# Mutational analysis of a minibinder against a bacterial carrier domain-containing protein

The target was a bacterial carrier domain-containing protein.

Target sequence: MSEKIFVPPHTETEQILVRLWQELLDRDRISIEDNFFELGGDSLLAIQLTTKIKNTFQIELPIEKLLQATTITKLAEAIEEIIFAEIAALDEAEAEQLSQSNGF

Starting binder sequence: SPSLLALYREAERLEDPEEAREAYRRFLAEYERRLAAQPPPGPERRLKVRQLELVIDSRIRRLEARQ

Modelled complex:
């Protein structure tokens, strides 16, 4: 049986997630395409992972999103989506304020 | 007043580490200023800025390694 293709992390978000999964799952080798639950993850570890993500990235990730994002690739995308939504909300707040004061 | 998303995406497209570093500094300065004007629910403003700094620093180190 051929070795499953190993995909190393490409982004800093993915690198951070590899380290978090290594700690949680007690594994040295994690591909960003590996499935959390196939590596031995379960719902308790998934809850612990949300806490680690909250403390590391300073975001709230609903457990439901984590359960749907079963690979590091998908999880990194979900985390970045939340971060960019927060950034976009700051842009919207600034535009709202400017529109009220001078019509931008 | 520059768009935060535009500042971030401009910095993200740069491949020269010195140019990217300068663009990310502009983004972070504006990000911090806007966070101060709208206190976030939950974590302190400093923690949010610090987290993005860590991600940005790691990307800059990767660009430097390609030099």
């Amino acid at each position: 049986m051929s070795e499953k293709i190993f995909v190393p992390p490409h982004t800093e978000t993915e690198q951070i997630l590899v380290r978090l999964w290594q700690e949680l799952l007690d594994r040295d080798r994690i591909s960003i395409e590996d499935n959390f639950f196939e590596l031995g993850g379960d719902s308790l570890l998934a809850i612990q992972l949300t806490t680690k993500i909250k403390n590391t990235f300073q975001i709230e990730l609903p457990i439901e999103k984590l359960l749907q994002a079963t690979t590091i690739t998908k999880l990194a995308e979900a985390i970045e989506e939340i971060i960019f939504a927060e950034i976009a909300a700051l842009d919207e707040a600034e535009a709202e304020q400017l529109s009220q004061s001078n019509g931008f | 007043s520059p768009s935060l998303l535009a500042l971030y995406r401009e910095a993200e497209r740069l491949e020269d580490p010195e140019e990217a570093r300068e663009a990310y500094r502009r983004f972070l300065a504006e990000y911090e200023r806007r966070l101060a004007a709208q206190p976030p629910p939950g974590p302190e403003r400093r923690l949010k800025v610090r987290q993005l700094e860590l991600v940005i620093d790691s990307r800059i180190r990767r660009l430097e390694a390609r030099q």

All structures and binding outcomes described here were predicted by computer, and none was measured.

## 1. Binder positions 48 and 52

With Lys48 to Arg and Leu52 to Phe, the variant was expected to bind about as tightly as its parent, the starting design. In helix 3, Arg48 kept the salt bridge to target Glu86 but lost the hydrogen bond to the backbone of target Gln58. Phe52 packed against target Ile83 and Ile87, whereas leucine had only grazed Ile83. Gain and loss may have cancelled, and neither mutation was kept.

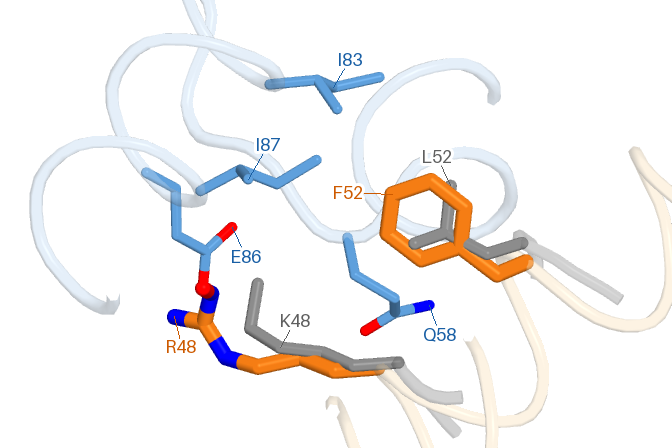
Lys48 to Arg and Leu52 to Phe (old side chains gray, new orange), with target Gln58, Ile83, Glu86 and Ile87 (blue). Dashes in these pictures mark polar contacts in a single prediction; the discussion ignores those that don't recur across predictions.

## 2. Binder position 33

Arg33 to Glu neither tightened nor loosened the modelled grip appreciably. The charge reversal in helix 2 removed a salt bridge to target Glu94, and binder Phe27 lost contact with target Ile87. That bridge appeared dispensable, but the parent was retained.

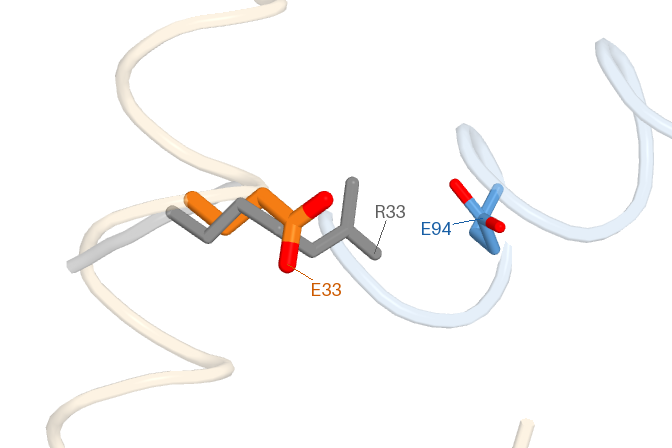
Arg33 to Glu, with target Glu94.

## 3. Binder positions 33 and 47

Arg33 to Asn with Leu47 to Ile was predicted to leave binding essentially unchanged. The bridge to target Glu94 again disappeared, while Ile47 in helix 3 rested on target Gln58 as leucine had. Binder Gln51 replaced Lys48 in bonding to the Gln58 backbone, and binder Arg50 and Leu54 picked up target Glu12 and Phe57, respectively. The parent stayed.

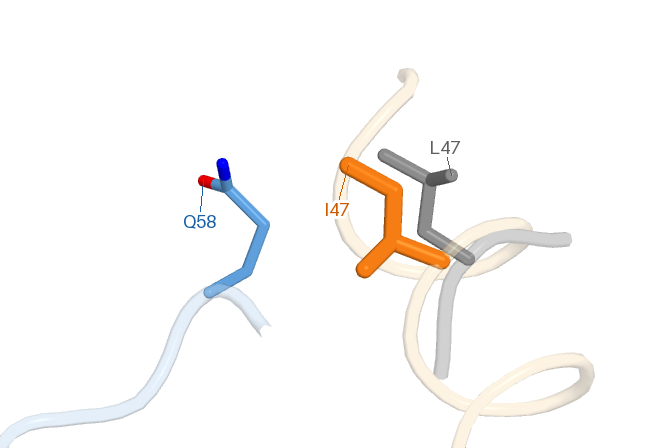
Leu47 to Ile, with target Gln58 and the old binder superimposed on the new pose.

## 4. Binder positions 5 and 38

Leu5 to Thr with Gln38 to Leu was expected to leave affinity intact. In helix 1, Thr5 preserved the packing on target Phe84, Ile87 and Ala88 and added a hydrogen bond to target Asp91. Leu38, in the loop after helix 2, made only slight contact with target Leu90, against which glutamine had packed. Neither mutation was carried forward.

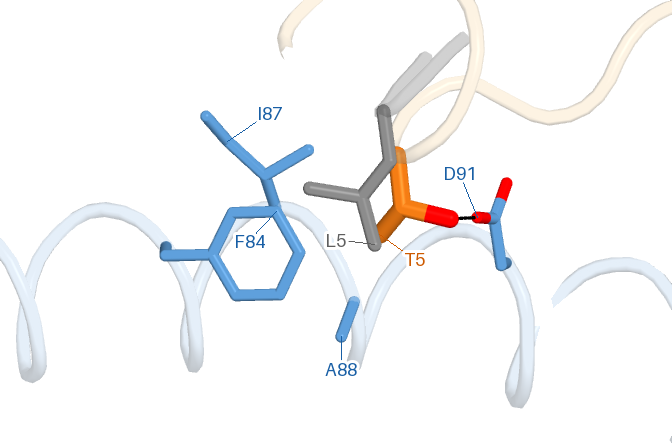
Leu5 to Thr, with target Phe84, Ile87, Ala88 and Asp91.

## 5. Binder positions 8 and 31

The variant carrying Tyr8 to Pro and Tyr31 to Trp was expected to bind more weakly than the parent and was dropped. The tyrosines had covered target Phe84 and Leu90, respectively, but the variant could not be placed reliably. Proline may have disrupted helix 1, or tryptophan may have crowded the face of helix 2; the step could not distinguish these.

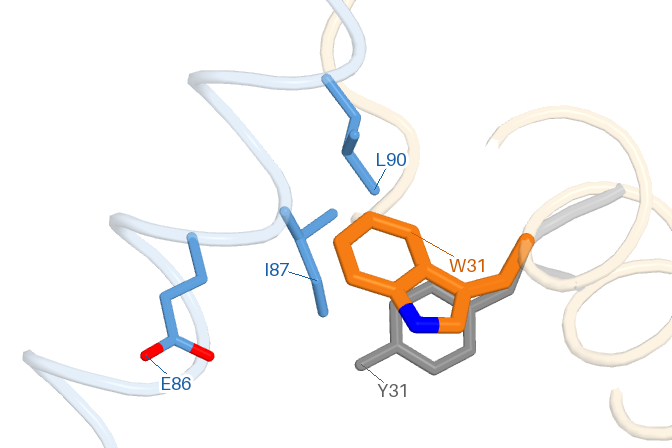
Tyr31 to Trp, with target Glu86, Ile87 and Leu90 and the variant superimposed on the parent's pose.

## 6. Binder position 38

Gln38 to Trp left the predicted grip about the same. The large ring lay against target Ala93 and Gln97 instead of Leu90, and binder Arg34 gained a salt bridge to target Glu94. The loop apparently accommodated bulk without benefiting from it, so the parent was unchanged.

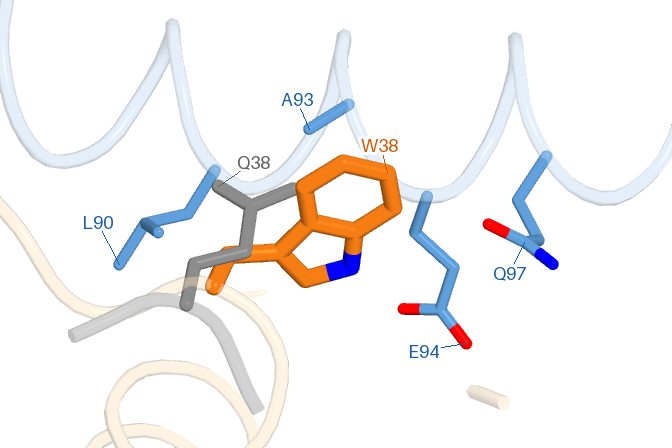
Gln38 to Trp, with target Leu90, Ala93, Glu94 and Gln97.

## 7. Binder position 52

In the computation, Leu52 to Met strengthened binding greatly, and the variant became the parent. Methionine packed against target Ile83 and Ile87, which leucine had largely missed. The binder also shifted, bringing its Tyr8, Arg34 and Gln38 into new contacts with target Ile87, Glu94 and Gln97, respectively, while its Ser3 and Lys48 lost hydrogen bonds.

Phenylalanine had reached the same isoleucines in step 1 without a gain, although alongside another mutation. The flexible, unbranched methionine may therefore have fitted this hydrophobic patch in a way that let the whole binder settle better.

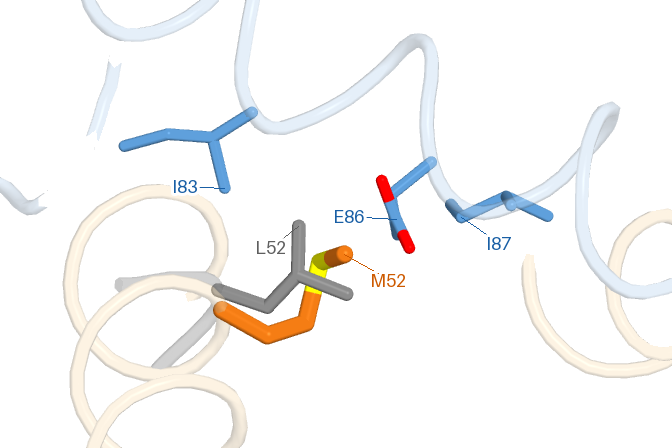
Leu52 to Met, with target Ile83, Glu86 and Ile87 and the old binder superimposed on the new pose.

## 8. Binder positions 3 and 4

Ser3 to Arg with Leu4 to His was expected to lower affinity sharply and was discarded. Serine had only brushed target Asp91, and arginine found no lasting partner. The more polar His4 gave up leucine's packing on target Leu90, and the backbone hydrogen bonds from binder residues 4 and 5 to Asp91 vanished. The start of helix 1 seemed to have lost its anchor, though neither mutation was tested alone.

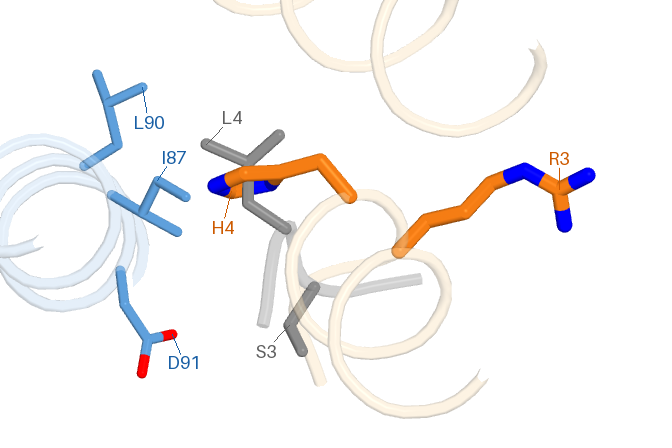
Ser3 to Arg and Leu4 to His, with target Ile87, Leu90 and Asp91.

## 9. Binder positions 51 and 65

With Gln51 to Lys and Ala65 to Arg, the variant was expected to bind more tightly, and it became the parent. Lys51 kept the packing on target Ile83, hydrogen-bonded to the backbone of target Gln58 rather than Phe57, and took over the salt bridge to target Glu86 from binder Lys48. Lysine's hydrocarbon stem and charged tip plausibly suited this mixed surface. At the end of helix 3, Arg65 reached target His10, where alanine had made no stable contact. Either mutation could have contributed.

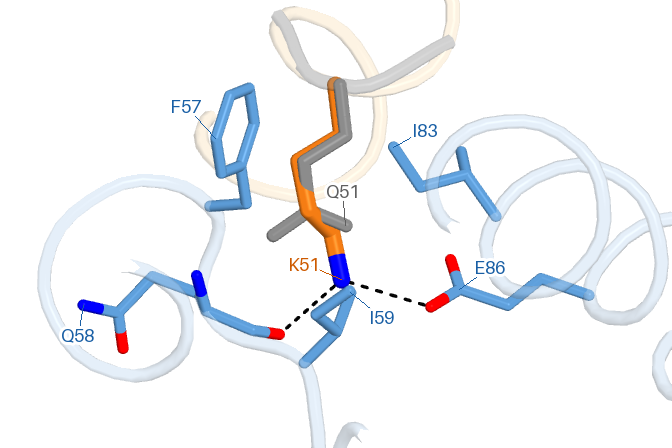
Gln51 to Lys, with target Phe57, Gln58, Ile59, Ile83 and Glu86.

## 10. Binder positions 37 and 58

Ala37 to Arg with Ser58 to Asn loosened the modelled grip markedly, and neither was kept. Arg37 in helix 2 formed a new salt bridge to target Glu94, but binder Arg34 lost that bridge and its packing on target Leu90. In helix 3, Asn58 contacted target Thr11 and Thr13, abandoning serine's hydrogen bond to target Glu80. The new contacts apparently did not compensate for those displaced.

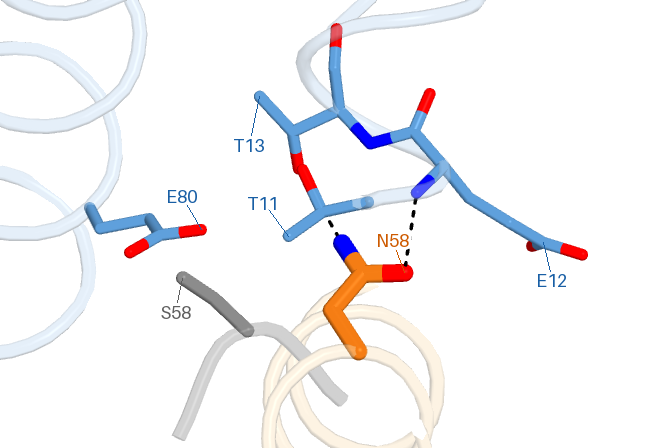
Ser58 to Asn, with target Thr11, Glu12, Thr13 and Glu80.

## 11. Binder positions 38 and 61

Gln38 to Arg with Arg61 to Gln was predicted to weaken binding greatly, so the parent was retained. Arg38 still lay on target Leu90, and Gln61, in helix 3, still lay on target Thr11. Binder Arg34 lost its packing on Leu90, but the contacts offered little explanation for so large a drop.

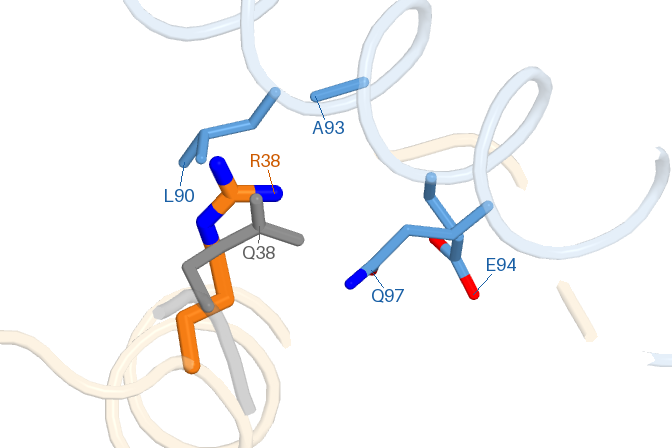
Gln38 to Arg, with target Leu90, Ala93, Glu94 and Gln97.

## 12. Binder position 34

Arg34 to Tyr was expected to lower affinity substantially and was not adopted. Tyrosine kept the packing on target Leu90 but could not replace the salt bridges to target Asp91 and Glu94. Binder Leu4 also lost its hold on Leu90 and Asp91. This acidic stretch appeared to need a positive charge at position 34, in contrast to neighbouring position 33.

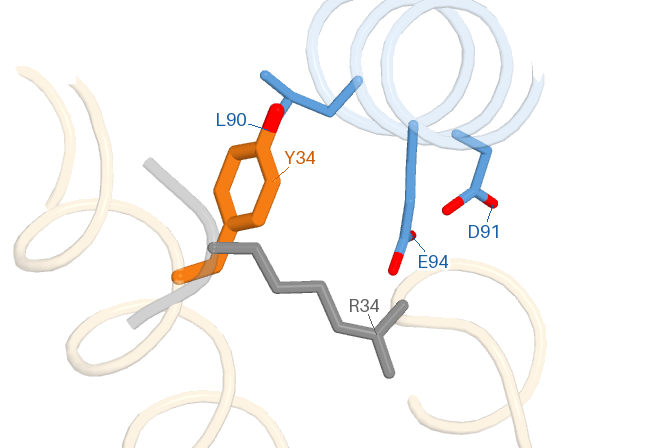
Arg34 to Tyr, with target Leu90, Asp91 and Glu94.

## 13. Binder position 61

The Arg61 to Gln variant was expected to bind far more weakly than the parent, which stayed. Both side chains packed against target Thr11, so the contacts did not explain the result. The mutation was nevertheless sufficient to account for the drop in step 11.

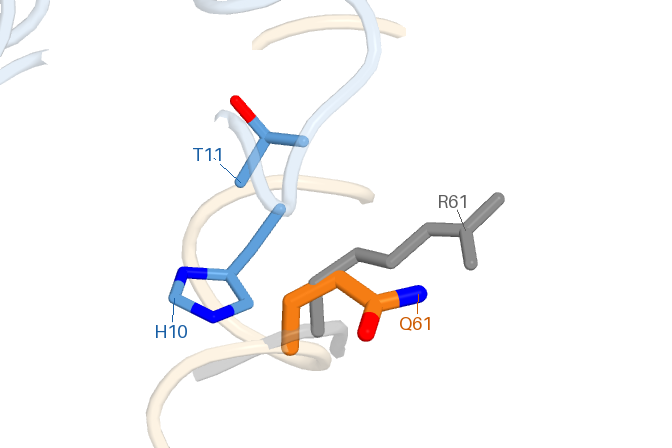
Arg61 to Gln, with target His10 and Thr11.

## 14. Binder positions 5 and 61

Leu5 to Val with Arg61 to Gln loosened the predicted grip considerably and was set aside. The shorter Val5 kept target Phe84 and its backbone bond to Asp91, but touched Ala88 instead of Ile87. Gln61 remained on target Thr11. Because Gln61 alone had been similarly costly, the effect of valine was unresolved.

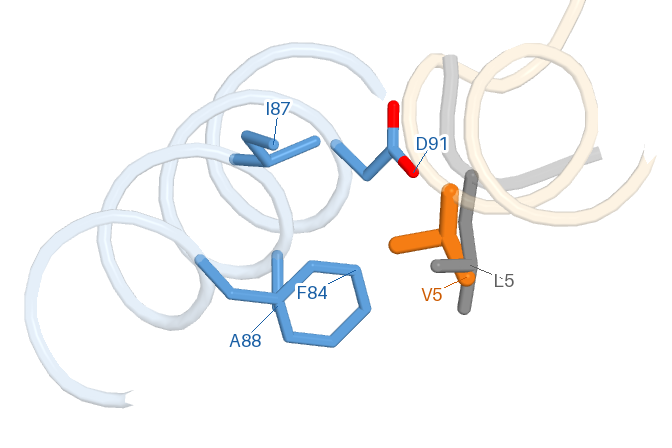
Leu5 to Val, with target Phe84, Ile87, Ala88 and Asp91.

## 15. Binder positions 5 and 58

In the computation, Leu5 to Val with Ser58 to Asn weakened binding severely, and the parent stood. Val5 packed only on target Ala88, leaving Phe84 and Ile87. Asn58 hydrogen-bonded to target Thr11 and Glu80, yet binder Arg34 and Gln38 lost their packing on target Leu90. Extra polar contacts at one end may have come at the cost of fit elsewhere.

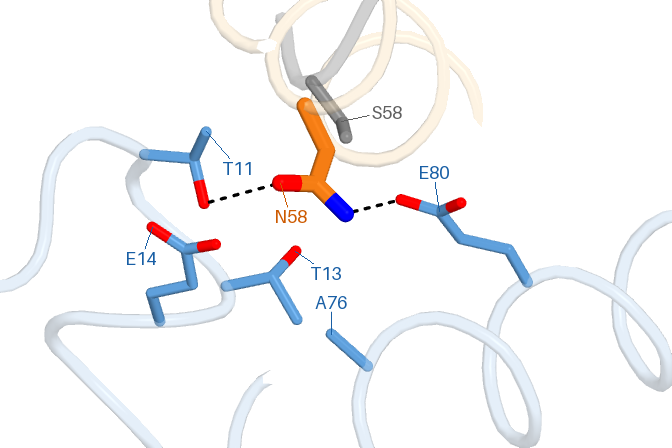
Ser58 to Asn, with target Thr11, Thr13, Glu14, Ala76 and Glu80.

## 16. Binder position 58

Ser58 to Asn alone was expected to lower affinity greatly and was rejected. Serine had hydrogen-bonded to target Glu80, whereas the variant yielded no dependable binding arrangement. The site probably favored a small side chain, which could also account for steps 10 and 15.

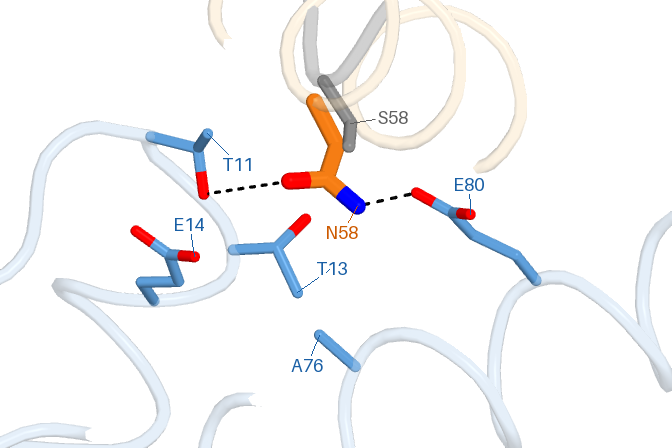
Ser58 to Asn, with target Thr11, Thr13, Glu14, Ala76 and Glu80.

## 17. Binder positions 58 and 61

With Ser58 to Asn and Arg61 to Gln, the variant was expected to bind far more weakly and was not kept. Its placement was too uncertain to show whether the contacts with target Glu80 and Thr11 survived. Each mutation had been unfavorable alone, and neither offset the other.

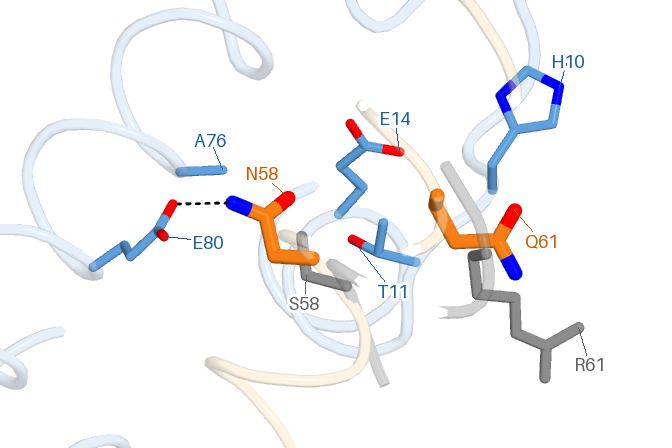
Ser58 to Asn and Arg61 to Gln, with target His10, Thr11, Glu14, Ala76 and Glu80.

## 18. Binder positions 8 and 61

Tyr8 to Phe with Arg61 to Gln tightened the modelled grip, and the variant became the parent. Phe8 packed on target Phe84 and Ile87 as tyrosine had, and Gln61 stayed on target Thr11. Since Gln61 alone had been strongly unfavorable in the same parent, the comparison pointed to Phe8, although it was never tested with Arg61. No added contact explained the gain; removing the hydroxyl may have better matched the ring to its nonpolar surroundings.

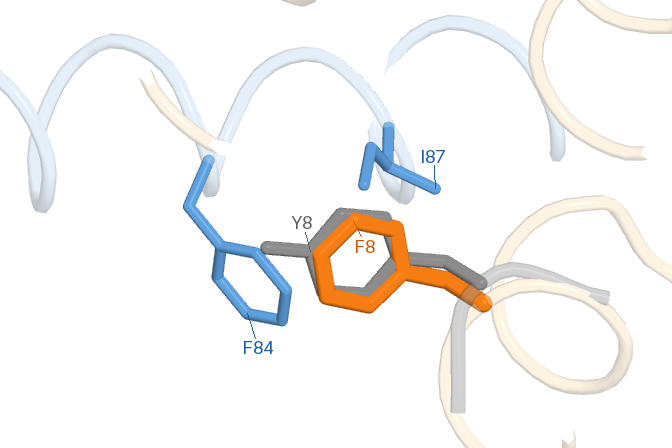
Tyr8 to Phe, with target Phe84 and Ile87.

## 19. Binder positions 38 and 58

Gln38 to Arg with Ser58 to Asn was predicted to weaken binding greatly, and the parent was retained. Arg38 lost glutamine's hydrogen bond to target Gln97 and most of its contact with Leu90. Asn58 found no stable partner in place of target Glu80, and binder Arg34 lost its bridge to target Glu94. The result matched the earlier Asn58 variants, leaving the contribution of Arg38 uncertain.

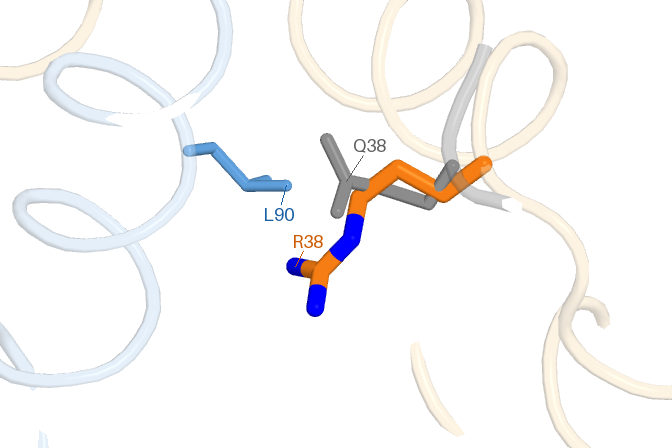
Gln38 to Arg, with target Leu90 and the old binder superimposed on the new pose.

## Final design and preferences of the target

The best design came from step 18 and carried Tyr8 to Phe, Gln51 to Lys, Leu52 to Met, Arg61 to Gln and Ala65 to Arg. Its interface was modelled with confidence, and it was predicted to bind far more tightly than the starting design.

Final binder sequence: SPSLLALFREAERLEDPEEAREAYRRFLAEYERRLAAQPPPGPERRLKVRKMELVIDSRIQRLERRQ

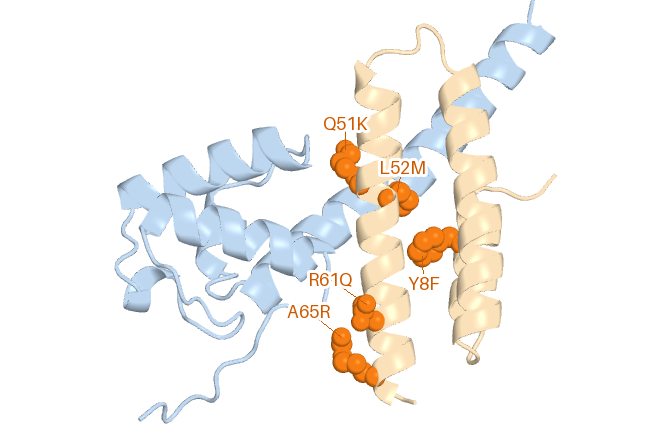
The final complex, with the target pale blue, the binder pale orange and the mutated side chains as orange spheres.

The predictions favored nonpolar side chains over the target's Ile83, Phe84, Ile87 and Leu90. Flexible Met52 gave the clearest gain, and Phe8 appeared preferable to tyrosine. Binder Leu4, Leu5, Phe27, Tyr31 and Leu35 completed this surface, while the backbone of residues 4 and 5 bonded to target Asp91.

Around that core, the predictions favored a positive side chain at binder position 34 for target Glu94, and a small hydroxyl at position 58 for target Glu80. Binder Lys48 and Lys51 paired with target Glu86, although the benefit of Lys51 was not separated from that of Arg65. Positions 33 and 38 tolerated several substitutions in the starting design.

The predictions argued against asparagine at position 58, tyrosine at 34, and glutamine at 61 unless accompanied by Phe8. They also disfavored pairing Arg3 with His4 or Pro8 with Trp31, mutations that altered the binder's hydrophobic face or its anchoring on the target.